Client: The target is 6,7-dimethyl-8-ribityllumazine synthase: MPTTIRGEIQGAGLRIGIVAARFNEVVTDRLLQGALKALAEVGVREEDIEVVRVPGAFEVPFAADLLAGRGRFDAIVCLGAIVRGETQHHEFIARAVFSALQQIQLTRHIPVALGILTTDNLEQALQRSRDDTGNKGYEAARVAIECAQLHRQLG

The starting minibinder is: MSWEAIKGLNLKGDPEEVAERLAELVKENFPDAEVFAGKQDEEYGSPKYYVAMESKDGVEVLEIPPEN

This is the structural model for those sequences.
Amino acid sequence: MPTTIRGEIQGAGLRIGIVAARFNEVVTDRLLQGALKALAEVGVREEDIEVVRVPGAFEVPFAADLLAGRGRFDAIVCLGAIVRGETQHHEFIARAVFSALQQIQLTRHIPVALGILTTDNLEQALQRSRDDTGNKGYEAARVAIECAQLHRQLG
Amino acid sequence: MSWEAIKGLNLKGDPEEVAERLAELVKENFPDAEVFAGKQDEEYGSPKYYVAMESKDGVEVLEIPPEN
């Protein structure tokens, strides 16, 4: 059997930065709570978490890059909600944001977990931000932890 | 009163206040659901107000039209 390397979902001793947009505030606040719940469940201490709020999803990469550049975080969790409007403006924003976040991850060598919803309507966004394990912020926080642990093993 | 009947109401007034009034009516008719009034931000223009009903069956949203 080939050697398989996988990051454990164990957060003790990790420092996590969170960038959370405010646009669509009911949804994004619930995503933040989901992320914080996941981090607490896996042992990340409250004092080892830093939250930065930005106006909207378009500003998330700017703040994420600033946090990544400070060199004190093991992973960054990015949270936001982009709900489809009448035009394709939301699709352009989503592509720009996701591309920028991937670039940050690759150039700063730090995991950047994607917890930004892109939904066709508000119902879907509310559904994916409920207080359960299907919460996108909850899922993104767990991805961040797994990747942070993977980074420690491979870096 | 059913969710469909509530959606058919045409309450007048400030959209934020209408959403709050409708949310209370929905709470009365669906006591086992989580019901709230909310605001969906718009990049251009005024926000859209809504009532959301969240239950084991999923999420329903009623958008409040702007005042004429």

Consultant: All structures and outcomes here are computed rather than measured, with each effect inferred by comparing predicted interfaces.

Client: In the binder, loop residue D41 rests on target F23 and hydrogen-bonds to the N24 backbone, while strand residue Y50 contacts target L122. Would D41S+Y50V likely compromise the binder's hold?

Consultant: Yes, likely severely, so the starting design remains the template. No reliable binding position emerges. Both side chains shrink, perhaps giving up polar and hydrophobic anchors together.

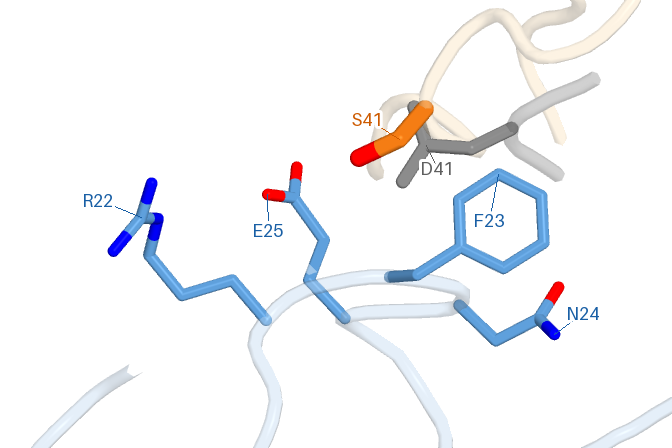
D41S near target F23 and N24, with the old side chain gray, the new one orange and target residues blue. Throughout, dashed lines are the polar contacts of just the one model drawn; the text follows the consensus of the predictions, so the two can differ.

Client: Binder Q40, on a strand, touches target L122, and loop residue E43 hydrogen-bonds to target H89. Is Q40L+E43Q predicted to bind worse?

Consultant: Yes, worse. L40 meets target V83 instead, Q43 only grazes H89, and binder V61 loses L122. Those lost contacts may outweigh the new one.

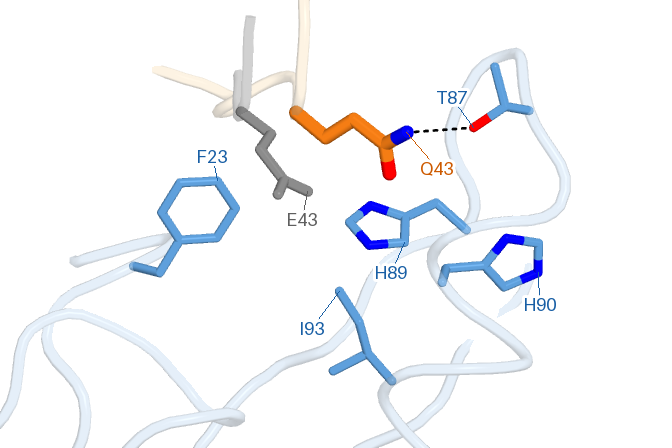
E43Q near target T87, H89 and I93.

Client: On the binder's strands, A52 brushes target L126, and V59 lies against target E123, L126 and Q127. Does A52L+V59L retain less predicted affinity than the template?

Consultant: Yes, much less, and its placement is uncertain. Two larger side chains may crowd the target helix carrying L126.

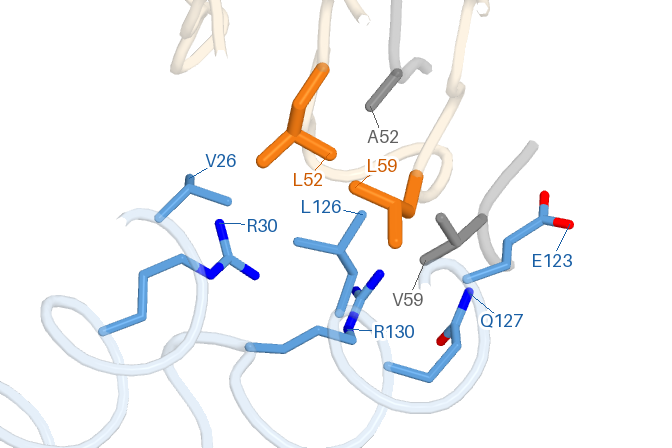
A52L+V59L near target E123, L126 and Q127.

Client: Besides D41 at target F23 and N24, binder E42 skims F23, and strand residue E54 forms salt bridges with target R30 and R130. Is predicted binding better after D41M+E42T+E54Q, or not?

Consultant: Not; it's worse, with no dependable bound structure. Methionine lacks aspartate's hydrogen-bonding oxygens and glutamine lacks glutamate's charge, so either loss could matter.

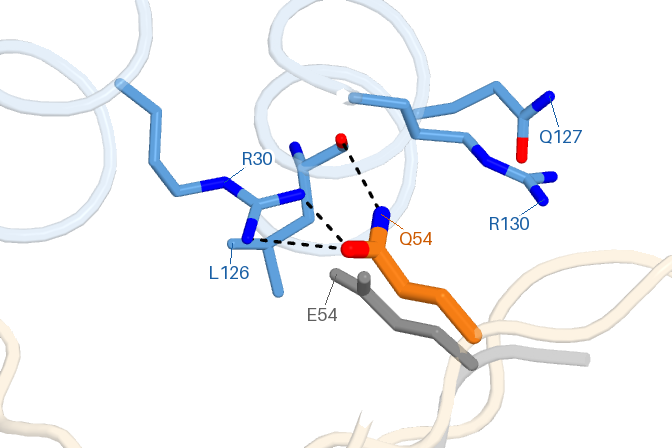
E54Q near target R30 and R130.

Client: Would D41F+Y50S+E54Q likely weaken the hold? It replaces the binder's partners for target F23 and N24, L122, and both arginines.

Consultant: Yes, likely by a lot. The model cannot place this variant with confidence. An aromatic ring at 41 apparently cannot make up for the polar groups and bulk removed.

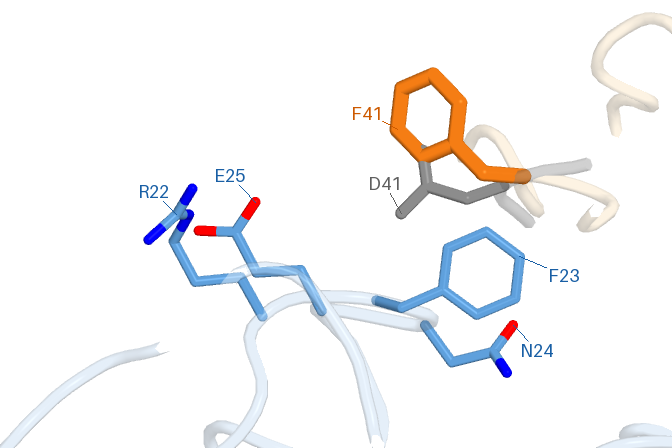
D41F near target F23 and N24.

Client: With binder Q40 against target L122 and E54 paired with target R30 and R130, is Q40M+E54R expected to bind worse?

Consultant: Yes, far worse, with no trustworthy arrangement. Putting a positive charge beside two arginines plausibly turns attraction into repulsion, though Q40M's share is unknown.

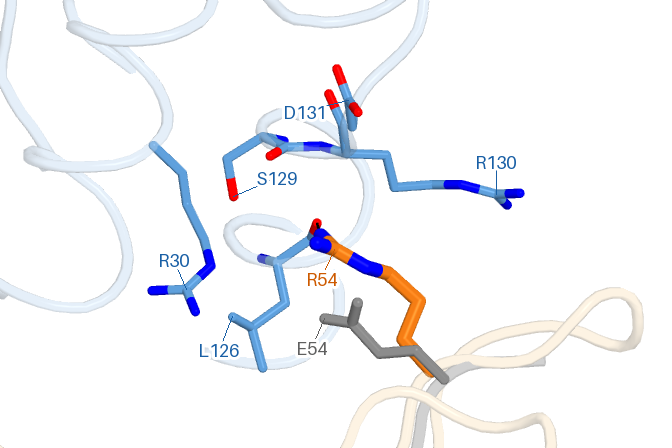
E54R near target R30 and R130.

Client: Binder E42, in the loop, only skims target F23, and strand residue E60 has no steady partner. Does E42Q+E60Q retain less predicted affinity?

Consultant: No, it holds more, and becomes the template. Q42 brushes target F23 and E86, and Q60 brushes target E123. Binder E43 now hydrogen-bonds to target T87 and no longer leans on H89. Removing negative charges near target glutamates may ease repulsion.

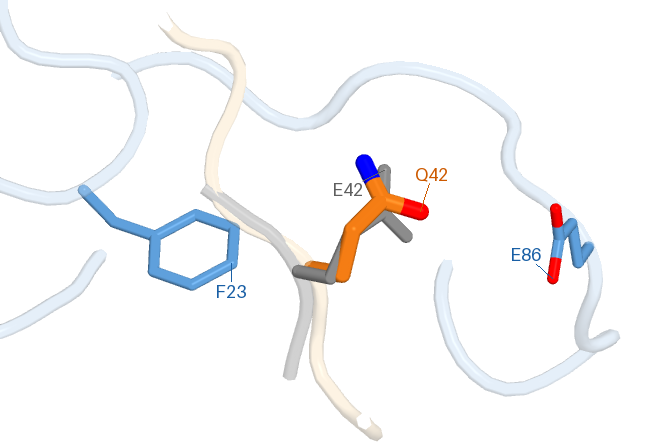
E42Q near target F23 and E86.

Client: Binder G38, on a strand, has no steady contact, E43 bonds to target T87, and E54 bridges the target arginines. Is predicted binding better after G38A+E43G+E54T, or not?

Consultant: Not; it's much worse, and the binding position is unresolved. Short, neutral threonine cannot form those salt bridges, and glycine may loosen the loop.

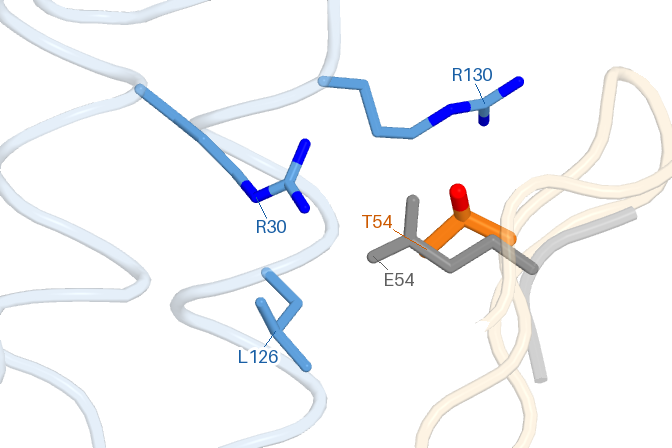
E54T near target R30, L126 and R130.

Client: Would D41A+V59S likely compromise the hold, given that D41 engages target F23 and N24, and V59 covers target E123, L126 and Q127?

Consultant: Yes, it probably slackens. A41 hardly reaches F23. S59 keeps L126 and hydrogen-bonds to Q127, and binder Q40 bonds to N24, but binder E43 loses its T87 bond and E54 its R130 salt bridge. The new hydrogen bonds seem insufficient compensation.

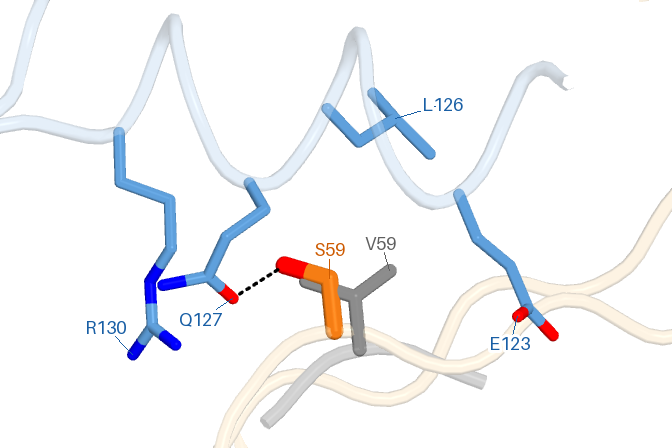
V59S near target E123, L126 and Q127.

Client: In the binder's loops, Q42 lightly touches target F23 and E86, and G58 lightly touches target Q127 and R130. Is Q42M+G58Y predicted to bind worse?

Consultant: Yes, worse. M42 settles against E86, while Y58 makes only the same faint contacts. That leaves the decline unexplained, although the loop might need glycine's flexibility.

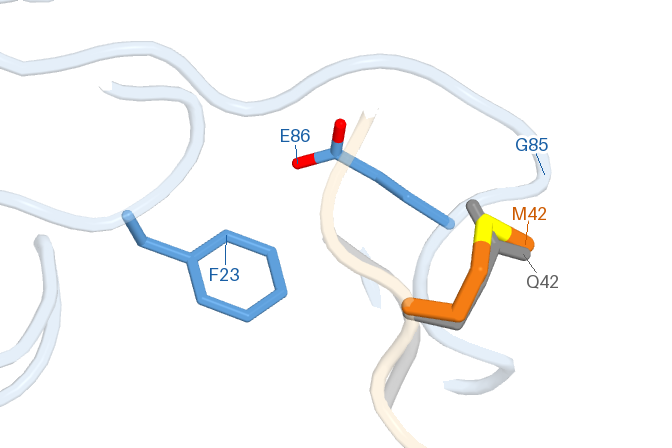
Q42M near target F23, G85 and E86.

Client: Binder D41 holds target F23 and N24, V59 sits on the target's L126 helix, and strand neighbor V61 contacts target L122 and E123. Does D41S+V59L+V61A retain less predicted affinity?

Consultant: Yes, far less, without a credible docking position. Enlarging one valine and trimming the other may spoil the fit along that helix, while serine may miss N24.

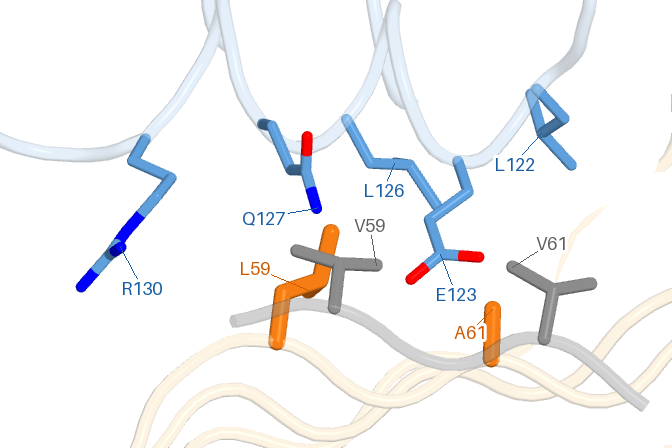
V59L+V61A near target L122, E123 and L126.

Client: Binder Y50 leans on target L122, and loop residue S55 hydrogen-bonds through its backbone to target R130. Is predicted binding better after Y50R+S55G, or not?

Consultant: Not; it's far worse, and the complex is poorly defined. Charged arginine is probably a poor substitute for a ring beside leucine, and glycine could unsettle the backbone facing R130.

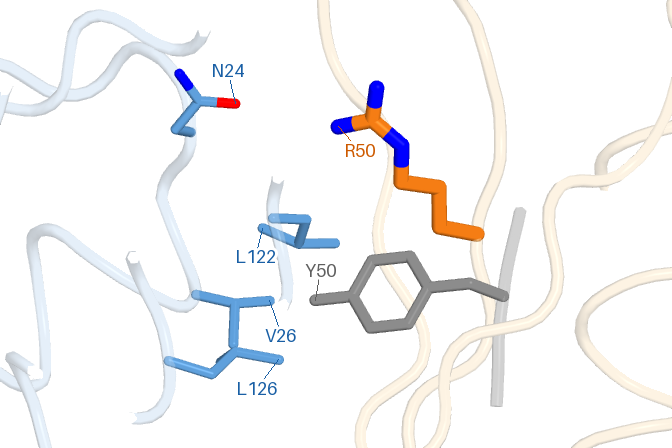
Y50R near target V26, L122 and L126.

Client: Would E43Y+E54Q likely loosen the hold? It alters binder E43, bonded to target T87, and E54, paired with target R30 and R130.

Consultant: Yes, it likely does. Y43 nestles among target F23, H89, H90 and I93. Q54 hydrogen-bonds to R30 and still touches R130, but forms no salt bridge. Binder E34 and F36 also engage R30, and D41 adds a backbone bond to target N24. The missing charge at 54 may outweigh all these additions.

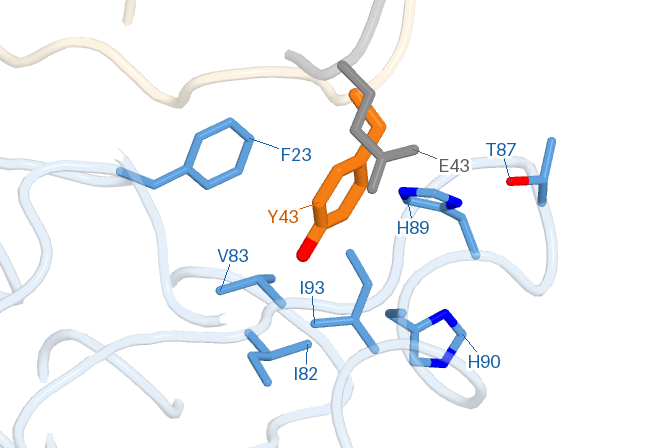
E43Y near target F23, H89, H90 and I93.

Client: Binder E43 has its bond to target T87, and strand residue K48 forms a salt bridge with target E86. Is E43K+K48R expected to bind worse?

Consultant: No, about equally, and the template stays. K43 just grazes target F23, and R48 has no steady partner. Neither original interaction appears essential.

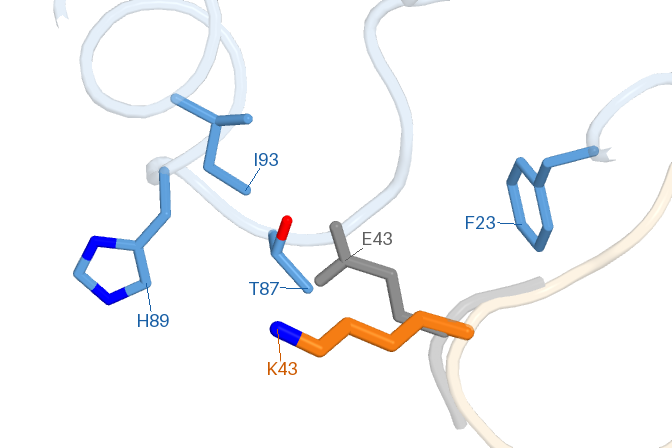
E43K near target F23, T87 and H89.

Client: Binder Q40 touches target L122, D41 engages target F23 and N24, and loop residue G45 has no steady contact. Does Q40L+D41E+G45E retain less predicted affinity?

Consultant: No, it holds more, making it the new template. L40 spans target V83 and L122. E41 keeps both partners and adds a bond to N24 through its own backbone. E45 meets target G85 and E86, bonding to the E86 backbone. Binder Q42 now contacts target V83 and bonds to the R84 backbone, though E43 loses its T87 bond. The loop seems better seated, but no single substitution can be credited.

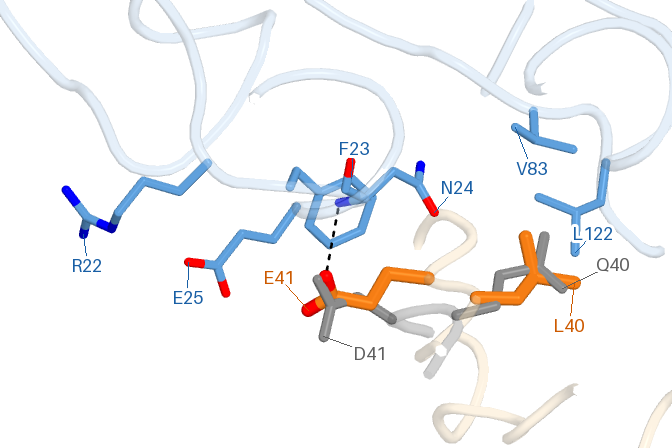
Q40L+D41E near target F23, N24, V83 and L122.

Client: Binder L25, in a helix, has no steady target contact, and E43 now rests on target F23 and I93. Is predicted binding better after L25I+E43Y, or not?

Consultant: Better, yes, and both are kept. I25 stays off the interface. Y43 fits against target F23, I82 and I93 and hydrogen-bonds to the backbone of A57 and F58. Tyrosine plausibly suits this pocket, with a ring for its hydrophobic walls and a hydroxyl for the backbone. Unlike the earlier tyrosine variant, this one keeps E54, though the template differs too and L25I may contribute.

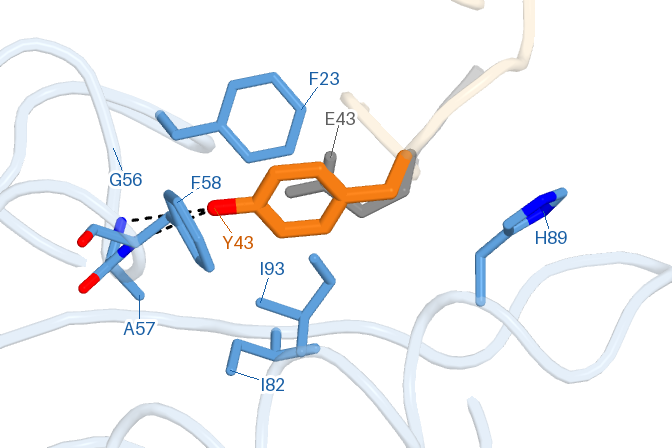
E43Y near target F23, A57, F58, I82 and I93.

Client: Which design is best overall?

Consultant: That last variant, carrying L25I+Q40L+D41E+E42Q+E43Y+G45E+E60Q. It is predicted to bind far better than the start, with a confidently modelled interface.

Its sequence is: MSWEAIKGLNLKGDPEEVAERLAEIVKENFPDAEVFAGKLEQYYESPKYYVAMESKDGVQVLEIPPEN

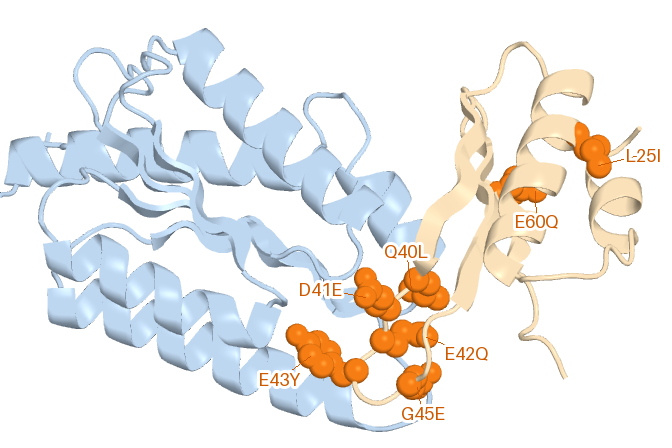
The whole final complex, with the target pale blue, the binder pale orange and the substituted side chains as orange spheres.

Client: What does this target want from a binder?

Consultant: The predictions favor two complementary surfaces, though substitutions always come in groups, so individual roles are inferences. On the binder's strands, they favor aromatic F36 against target V26 and L126, L40 between target V83 and L122, Y50 against L122, and compact V59 and V61 along the helix from L122 to Q127. Acidic E54 faces target R30 and R130, supported by the S55 backbone.

In the binder's loop, they favor an acid at 41 for target F23 and N24, neutral, polar Q42 for the R84 backbone, and tyrosine at 43 in the pocket by F23, I82 and I93. Binder Y44 covers target H89, and E45 bonds to the target's E86 backbone despite their like charges.

What the predictions disfavor is removing the acid at 41 or 54, replacing the ring at 50, or swapping the valine at 59 for leucine or serine. Every variant that does so is modelled as binding worse.